Student: The target is a winged helix-turn-helix domain-containing protein from Bacteroides, possibly just one domain of it.

Target sequence: MEIHLANLRYVYDSHEFYVDDRKIQVRPQSASLLLLFLKAPYYTVTKEEIISSLWRQGDSNAGDRVRRALSDLRAFFRENSVNLSIESSGYVHSLAVLKR

Starting antibody Fv: VH: EVQLVESGGGLVQPGGSLRLSCAASGFTFSLTYMHWVRQAPGKGLEWVASIYPYDDRTSYADSVKGRFTISADTSKNTAYLQMNSLRAEDTAVYYCARGGSDDYRPLNGPYFHYWGQGTLVTVSS VL: DIQMTQSPSSLSASVGDRVTITCRASQSISFLLAWYQQKPGKAPKLLIYSASNLQSGVPSRFSGSRSGTDFTLTISSLQPEDFATYYCQQGLRNPLTFGQGTKVEIK

Here is the predicted structure of the unmutated complex.
Amino acid sequence: MEIHLANLRYVYDSHEFYVDDRKIQVRPQSASLLLLFLKAPYYTVTKEEIISSLWRQGDSNAGDRVRRALSDLRAFFRENSVNLSIESSGYVHSLAVLKR
Amino acid sequence: EVQLVESGGGLVQPGGSLRLSCAASGFTFSLTYMHWVRQAPGKGLEWVASIYPYDDRTSYADSVKGRFTISADTSKNTAYLQMNSLRAEDTAVYYCARGGSDDYRPLNGPYFHYWGQGTLVTVSS
Amino acid sequence: DIQMTQSPSSLSASVGDRVTITCRASQSISFLLAWYQQKPGKAPKLLIYSASNLQSGVPSRFSGSRSGTDFTLTISSLQPEDFATYYCQQGLRNPLTFGQGTKVEIK
Repeated sequence: MEIHLANLRYVYDSHEFYVDDRKIQVRPQSASLLLLFLKAPYYTVTKEEIISSLWRQGDSNAGDRVRRALSDLRAFFRENSVNLSIESSGYVHSLAVLKR
Repeated sequence: EVQLVESGGGLVQPGGSLRLSCAASGFTFSLTYMHWVRQAPGKGLEWVASIYPYDDRTSYADSVKGRFTISADTSKNTAYLQMNSLRAEDTAVYYCARGGSDDYRPLNGPYFHYWGQGTLVTVSS
Repeated sequence: DIQMTQSPSSLSASVGDRVTITCRASQSISFLLAWYQQKPGKAPKLLIYSASNLQSGVPSRFSGSRSGTDFTLTISSLQPEDFATYYCQQGLRNPLTFGQGTKVEIK
């Protein structure tokens, strides 16, 4: 079973990510966040969903951790030439396929 | 200009099948969420199914799950609704609708920014 | 499932009136709510998306607001063409769900 979006592919059985059929390493937190998006309806998640998924309980630093996790995932997309972006409005975040 | 044109409605017996089409133009079809929404005579609106043509990811209302299939053909810019095992309660005007604004933002995907004219499906003995 | 409870189910108003319609979500949907207008025999038309964003081509007398899970559509000065049925719709989670509708009639 696999998930495909843009030039990104995830293989469930092996837990591997591919970009343009090249196997890539993804930091655990970025992998978890990326999978949260990929499994969500309309590729859209809220701040609360990110917190509960990535960190069992929120604390005073949860907002900063969300911003850092999103920033890290954006950097991963740039560094690996993934044709995805994260669009944000308030506390709602969506994956978007880059228009070419 | 965005255009959505439904076709394929008609009269069908209970237990029968029907395939609806939604011909689309004026936008990047593969990157736009497509939906079917229905309205029984004199009743409110009910979401039926959605597809993201880019990856064929689909979702269905519980009332139609297992009986209806949404699909898309990106080469024809057309979405389809295959309706099987039709029941009297499926009688409705079926609208296709496009999610997203003119700027192609996925955040707007779960909304119905543009609608077709609708096609009537009547399920009756 | 997220239920959308719309009130009132109908109202009578005169041209020039200020009209408010409310919609309550059964759980948090953030700002992911839309308002539609439908006239008899016609497809619905989007008025407001993301709770308060006016769709292109919609007159500025329409506005939307949010307080928690309560959402309001306001028509500041009702016009003859505004007599229609209005629906809210949540866009956070499947199944996408509508309110039952509010019919705005001429008094």

Where is the site?

Tutor: It spans the Y42 and Y43 loop, nearby helices, and strand residues such as L5, E87 and V97. Target residues have no prefix, H: and L: mark the antibody's heavy and light chains, and numbering is sequential along each chain. Structures and outcomes here are all computed, with no experiment behind them.

Student: What does H:Y54->L do in the first round?

Tutor: This CDR-H2 tyrosine lies against L5, A6 and V97 and hydrogen-bonds to the A6 backbone. The mutation is predicted to be tolerated, with no real change, so the parent sequence, our best so far, stays. Leucine only grazes L5 and A6, suggesting that the ring and its bond are dispensable.

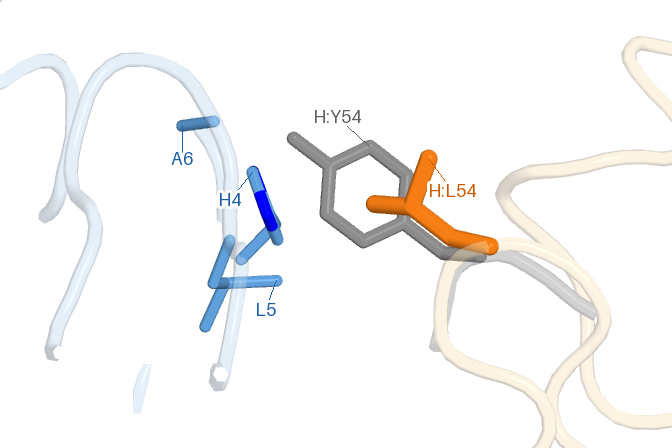
H:Y54->L near target H4, L5 and A6, with the old binder overlaid on the new pose, the old side chain gray, the new one orange and target residues blue. Each close-up shows one of several predicted models, with close polar atoms joined by dashes; only those that persist from model to model count as bonds in the text.

Student: And H:Y33->W?

Tutor: In CDR-H1, this tyrosine rests on Y42 and Y43 and bonds to the Y42 backbone. The variant is predicted to bind more tightly and becomes the parent sequence. Tryptophan keeps both ring contacts, and its broader surface probably outweighs the lost hydrogen bond.

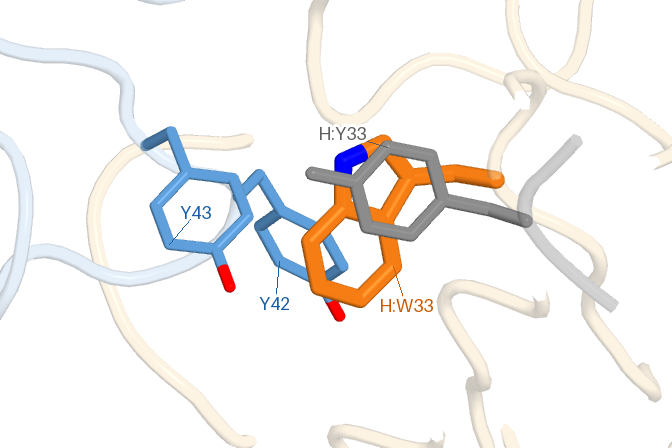
H:Y33->W beside target Y42 and Y43.

Student: What about H:R57->Y?

Tutor: This CDR-H2 arginine hydrogen-bonds to the backbone of L38, K39 and A40 and leans on Y43. The variant scores below the parent sequence and is dropped. Tyrosine hardly reaches Y43, and probably cannot replace the spread of donors that arginine offers to backbone carbonyls.

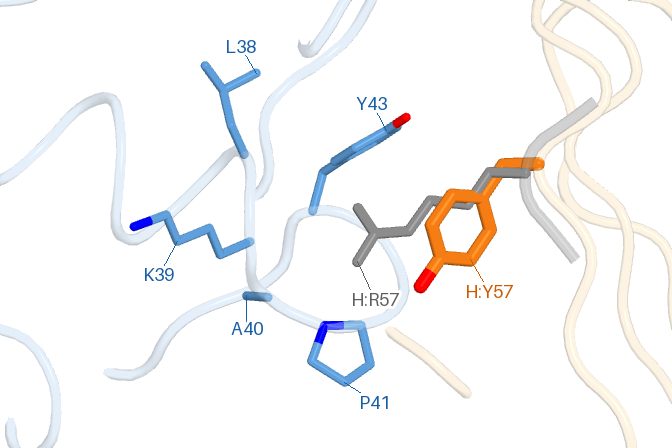
H:R57->Y with target L38 through P41 and Y43.

Student: How does H:D55->N fare?

Tutor: The aspartate, also in CDR-H2, hydrogen-bonds to Y43. This mutation is predicted to be advantageous and is kept. Asparagine retains that bond and adds one to the target's H4 backbone, plausibly because an amide can donate as well as accept.

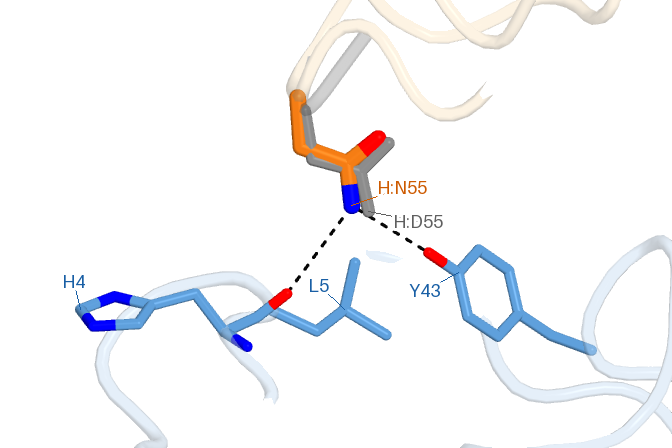
H:D55->N with target H4, L5 and Y43.

Student: What happens with H:Y54->L + H:L107->Y?

Tutor: H:Y54 touches L5, A6 and V97, while H:L107 in CDR-H3 meets E87, S89, V92 and S94. The pair scores above the parent sequence, and both carry forward. H:L54 rests on V97, H:Y107 meets Y42 and S94, and H:Y52 gains L5 and V97. That repacking may help, but this round cannot divide the credit.

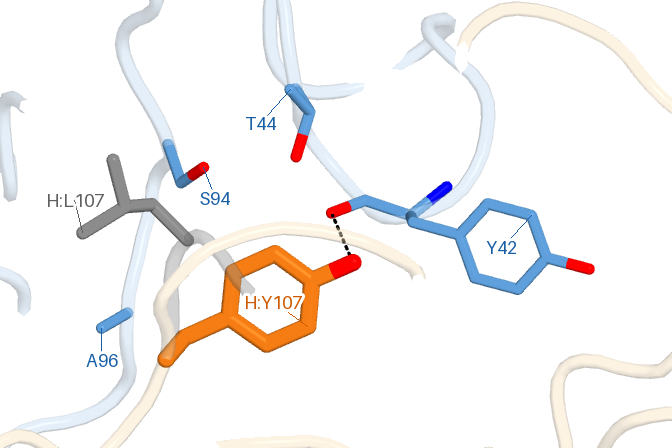
H:L107->Y with target Y42, T44, S94 and A96, the old binder overlaid on the new pose.

Student: And H:S50->G + H:R57->G?

Tutor: H:S50 in CDR-H2 touches and hydrogen-bonds to Y42, and H:R57 holds the backbone from L38 to A40. The variant is predicted to bind far more weakly and is discarded. Neither glycine keeps a steady contact, and the bond from H:N55 to H4 goes too. Losing polar anchors is the likely cause, though their shares are unknown.

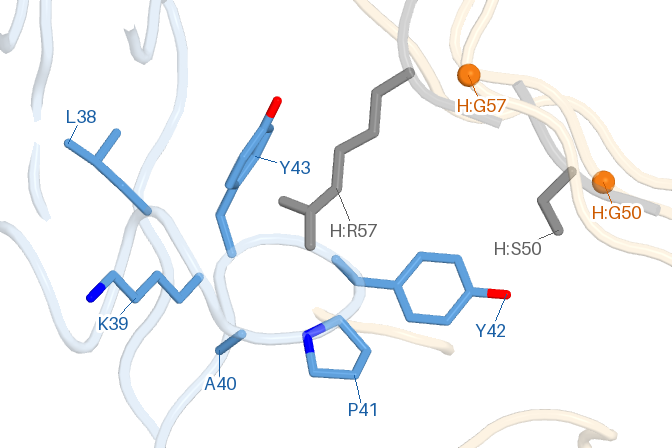
H:S50->G + H:R57->G with target L38 through Y43.

Student: What if we go back with H:Y107->L?

Tutor: The tyrosine touches Y42 and S94. Reversal is predicted to be tolerated, leaving things about level, so H:Y107 stays. Leucine lies along E87, S88, S89, H93 and S94, and its backbone bonds to E87. Either side chain seems to serve, so the earlier pair's gain cannot be pinned on tyrosine.

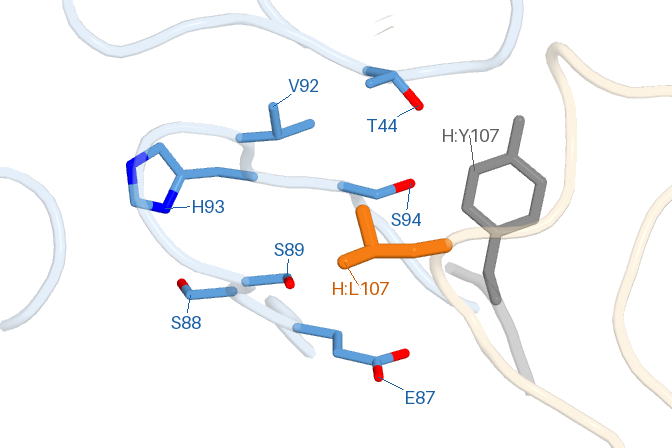
H:Y107->L with target T44, E87 through S89 and V92 through S94.

Student: What about H:N55->M?

Tutor: Asparagine bonds to the H4 backbone and Y43. Methionine is predicted to be severely damaging and is not kept. It touches H4 and L5 but makes neither bond, and H:Y52 loses L5 and V97. Nonpolar contact appears a poor substitute for a short polar group here.

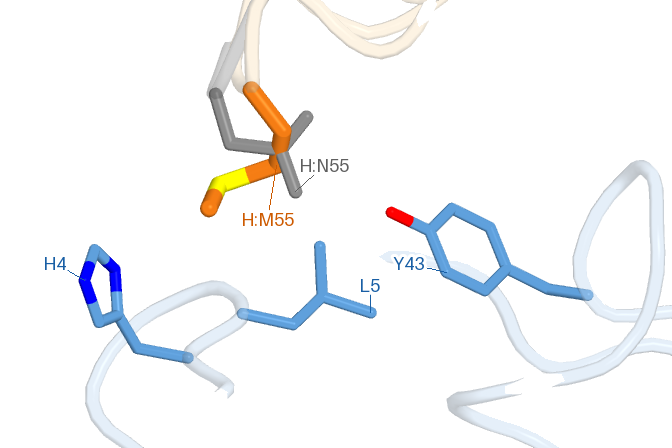
H:N55->M with target H4, L5 and Y43.

Student: And H:N108->L?

Tutor: This CDR-H3 asparagine has no steady target contact. With leucine, the design is predicted to bind more tightly and becomes the parent sequence. The new side chain settles against E87, S88 and S89, although H:Y107 loses its packing against S94. An idle position probably now buries useful strand surface.

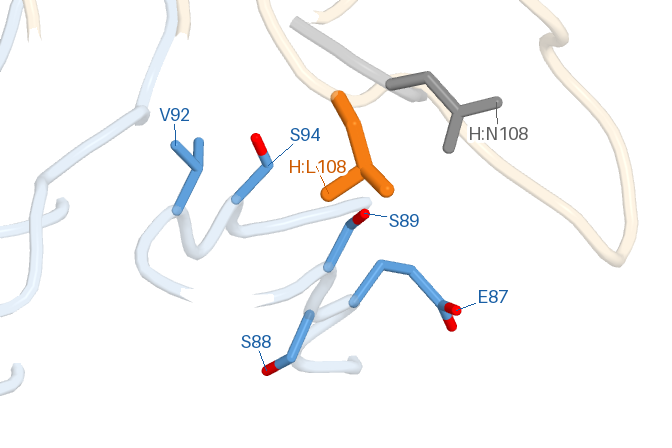
H:N108->L with target E87, S88, S89, V92 and S94.

Student: How does H:R57->Y do in this background?

Tutor: Arginine still bonds to the L38 to A40 backbone and touches Y43. The variant scores far below the parent sequence, which stands. Tyrosine contacts Y43, and H:D103 gains a salt bridge to K99, but apparently neither makes up for the lost backbone bonds.

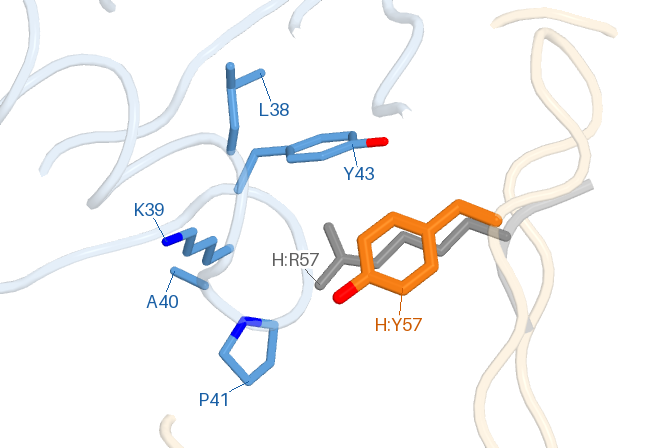
H:R57->Y with target L38 through P41 and Y43.

Student: What does H:N55->Y do?

Tutor: It replaces the amide that links the H4 backbone and Y43. Binding is predicted to be much weaker, so asparagine stays. Tyrosine touches H4 and L5 and bonds to the A6 backbone, but both original bonds vanish and H:Y52 loses L5. As with methionine, a larger side chain seems to disturb this corner.

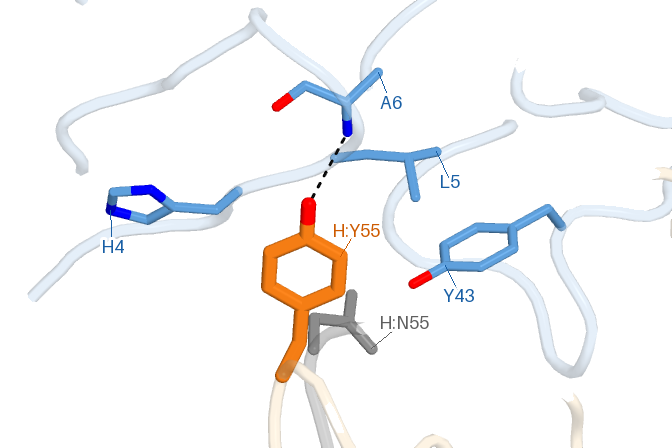
H:N55->Y with target H4, L5, A6 and Y43.

Student: And H:S50->L?

Tutor: Serine sits against Y42 and hydrogen-bonds to it. The mutation is predicted to be strongly damaging and is dropped. Leucine still touches Y42 but cannot make the bond, and its bulk may crowd the ring.

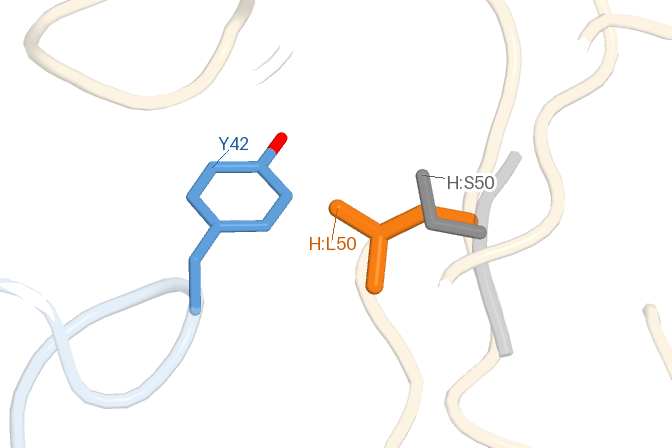
H:S50->L beside target Y42.

Student: What about L:L96->H in the light chain?

Tutor: This CDR-L3 leucine also lies against Y42. Histidine scores far below it, so leucine remains. Histidine touches Y42 and hydrogen-bonds to it, but L:N94 loses its own bond and contact there, and the salt bridge from H:R105 to E87 disappears. The new bond may merely displace a neighbor's while making a nonpolar wall polar.

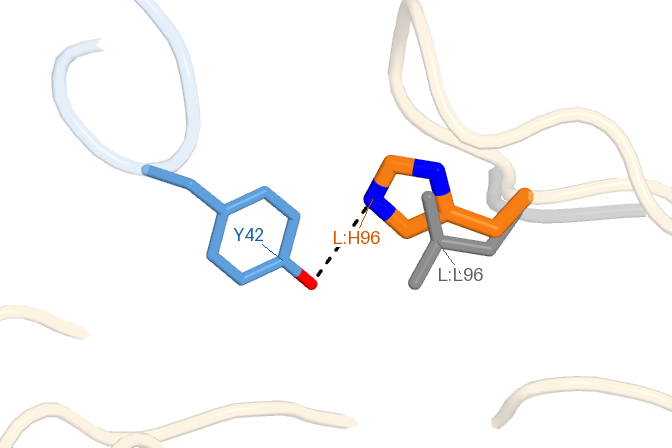
L:L96->H beside target Y42.

Student: How about H:R57->N + L:S30->R?

Tutor: H:R57 has its backbone bonds and Y43 contact, while L:S30 in CDR-L1 touches T46. Together the mutations are predicted to be very damaging, and neither is kept. H:N57 bonds only to Y43. L:R30 forms a salt bridge with E48 and reaches Y91 and V92, while H:R105 loses its bridge to E87. Earlier rounds make the loss of H:R57 the likely culprit, but L:R30 is not tested alone.

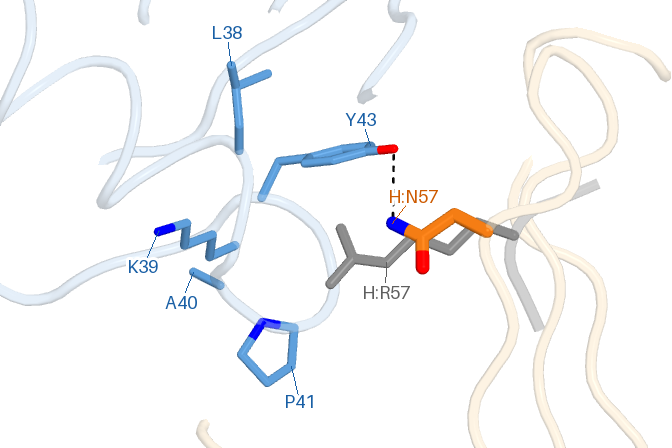
H:R57->N with target L38 through P41 and Y43.

Student: And L:S30->D + L:F31->W?

Tutor: L:S30 touches T46, and its neighbor L:F31 rests on Y91. This variant is predicted to bind much more weakly and is set aside. Aspartate contacts T46 and V92 but brings negative charge near E48, while tryptophan only brushes Y91. Repulsion, poorer ring packing or both could be responsible.

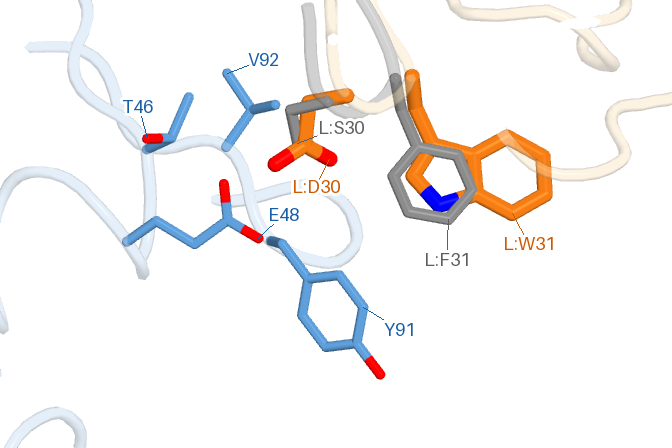
L:S30->D + L:F31->W with target T46, E48, Y91 and V92.

Student: What happens with H:Y52->R?

Tutor: This CDR-H2 ring nestles among L5, Y43 and V97. The variant scores far below the parent sequence and is not adopted. Arginine only hydrogen-bonds to Y43, the pose shifts, H:L31 loses V97 and K99, and H:R105 loses E87. New contacts from H:Y104 to V97 and L98 evidently do not compensate. A charged side chain probably suits this largely nonpolar patch poorly.

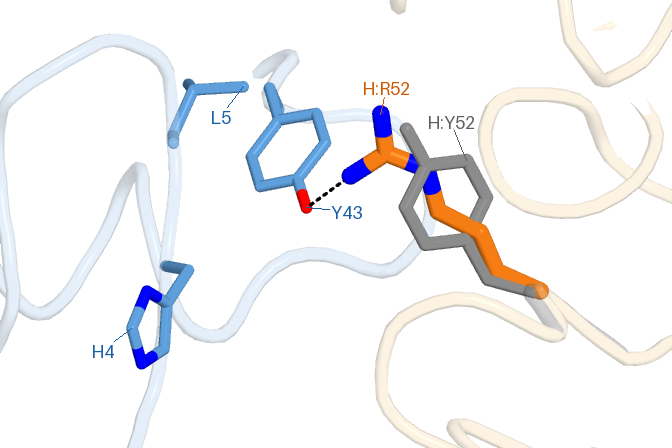
H:Y52->R with target H4, L5 and Y43, the old binder overlaid on the new pose.

Student: Which design is best overall?

Tutor: The one carrying H:Y33->W + H:Y54->L + H:D55->N + H:L107->Y + H:N108->L. It is predicted to bind far more tightly than the start, with a confidently modelled interface.

Final sequence: VH: EVQLVESGGGLVQPGGSLRLSCAASGFTFSLTWMHWVRQAPGKGLEWVASIYPLNDRTSYADSVKGRFTISADTSKNTAYLQMNSLRAEDTAVYYCARGGSDDYRPYLGPYFHYWGQGTLVTVSS VL: DIQMTQSPSSLSASVGDRVTITCRASQSISFLLAWYQQKPGKAPKLLIYSASNLQSGVPSRFSGSRSGTDFTLTISSLQPEDFATYYCQQGLRNPLTFGQGTKVEIK

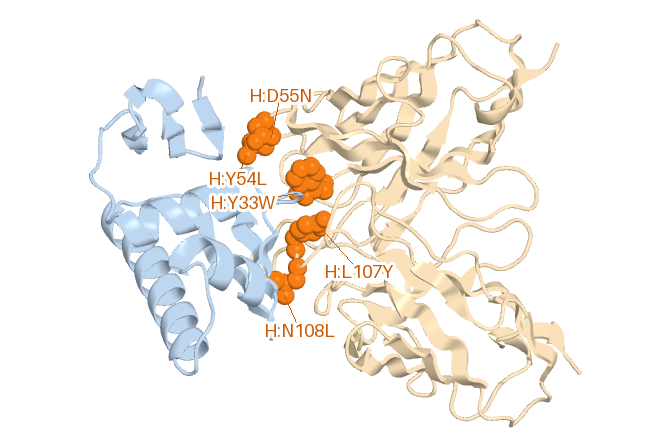
The whole final complex, with the target pale blue, the binder pale orange and side chains that differ from the start as orange spheres.

Student: So what does this target want from a binder?

Tutor: The predictions favor enclosing Y42 and Y43, with a broad aromatic at H:33, a small hydrogen-bonding residue at H:50, a nonpolar one at L:96 and an aromatic at H:52 that also covers L5 and V97. They favor arginine at H:57 for the L38 to A40 backbone, a short amide at H:55 for H4 and Y43, and leucine at H:108 against the E87 to S89 strand. H:54 and H:107 appear to accept leucine or tyrosine.

They argue against replacing H:R57, adding bulk at H:50 or H:55, and putting arginine at H:52 or histidine at L:96. Less certainly, they disfavor an acid near E48 or tryptophan at L:31. A new contact seems worth little when it costs the hydrogen bonds already in place around Y42 and Y43, unless, as at H:33, it brings a better-fitting surface.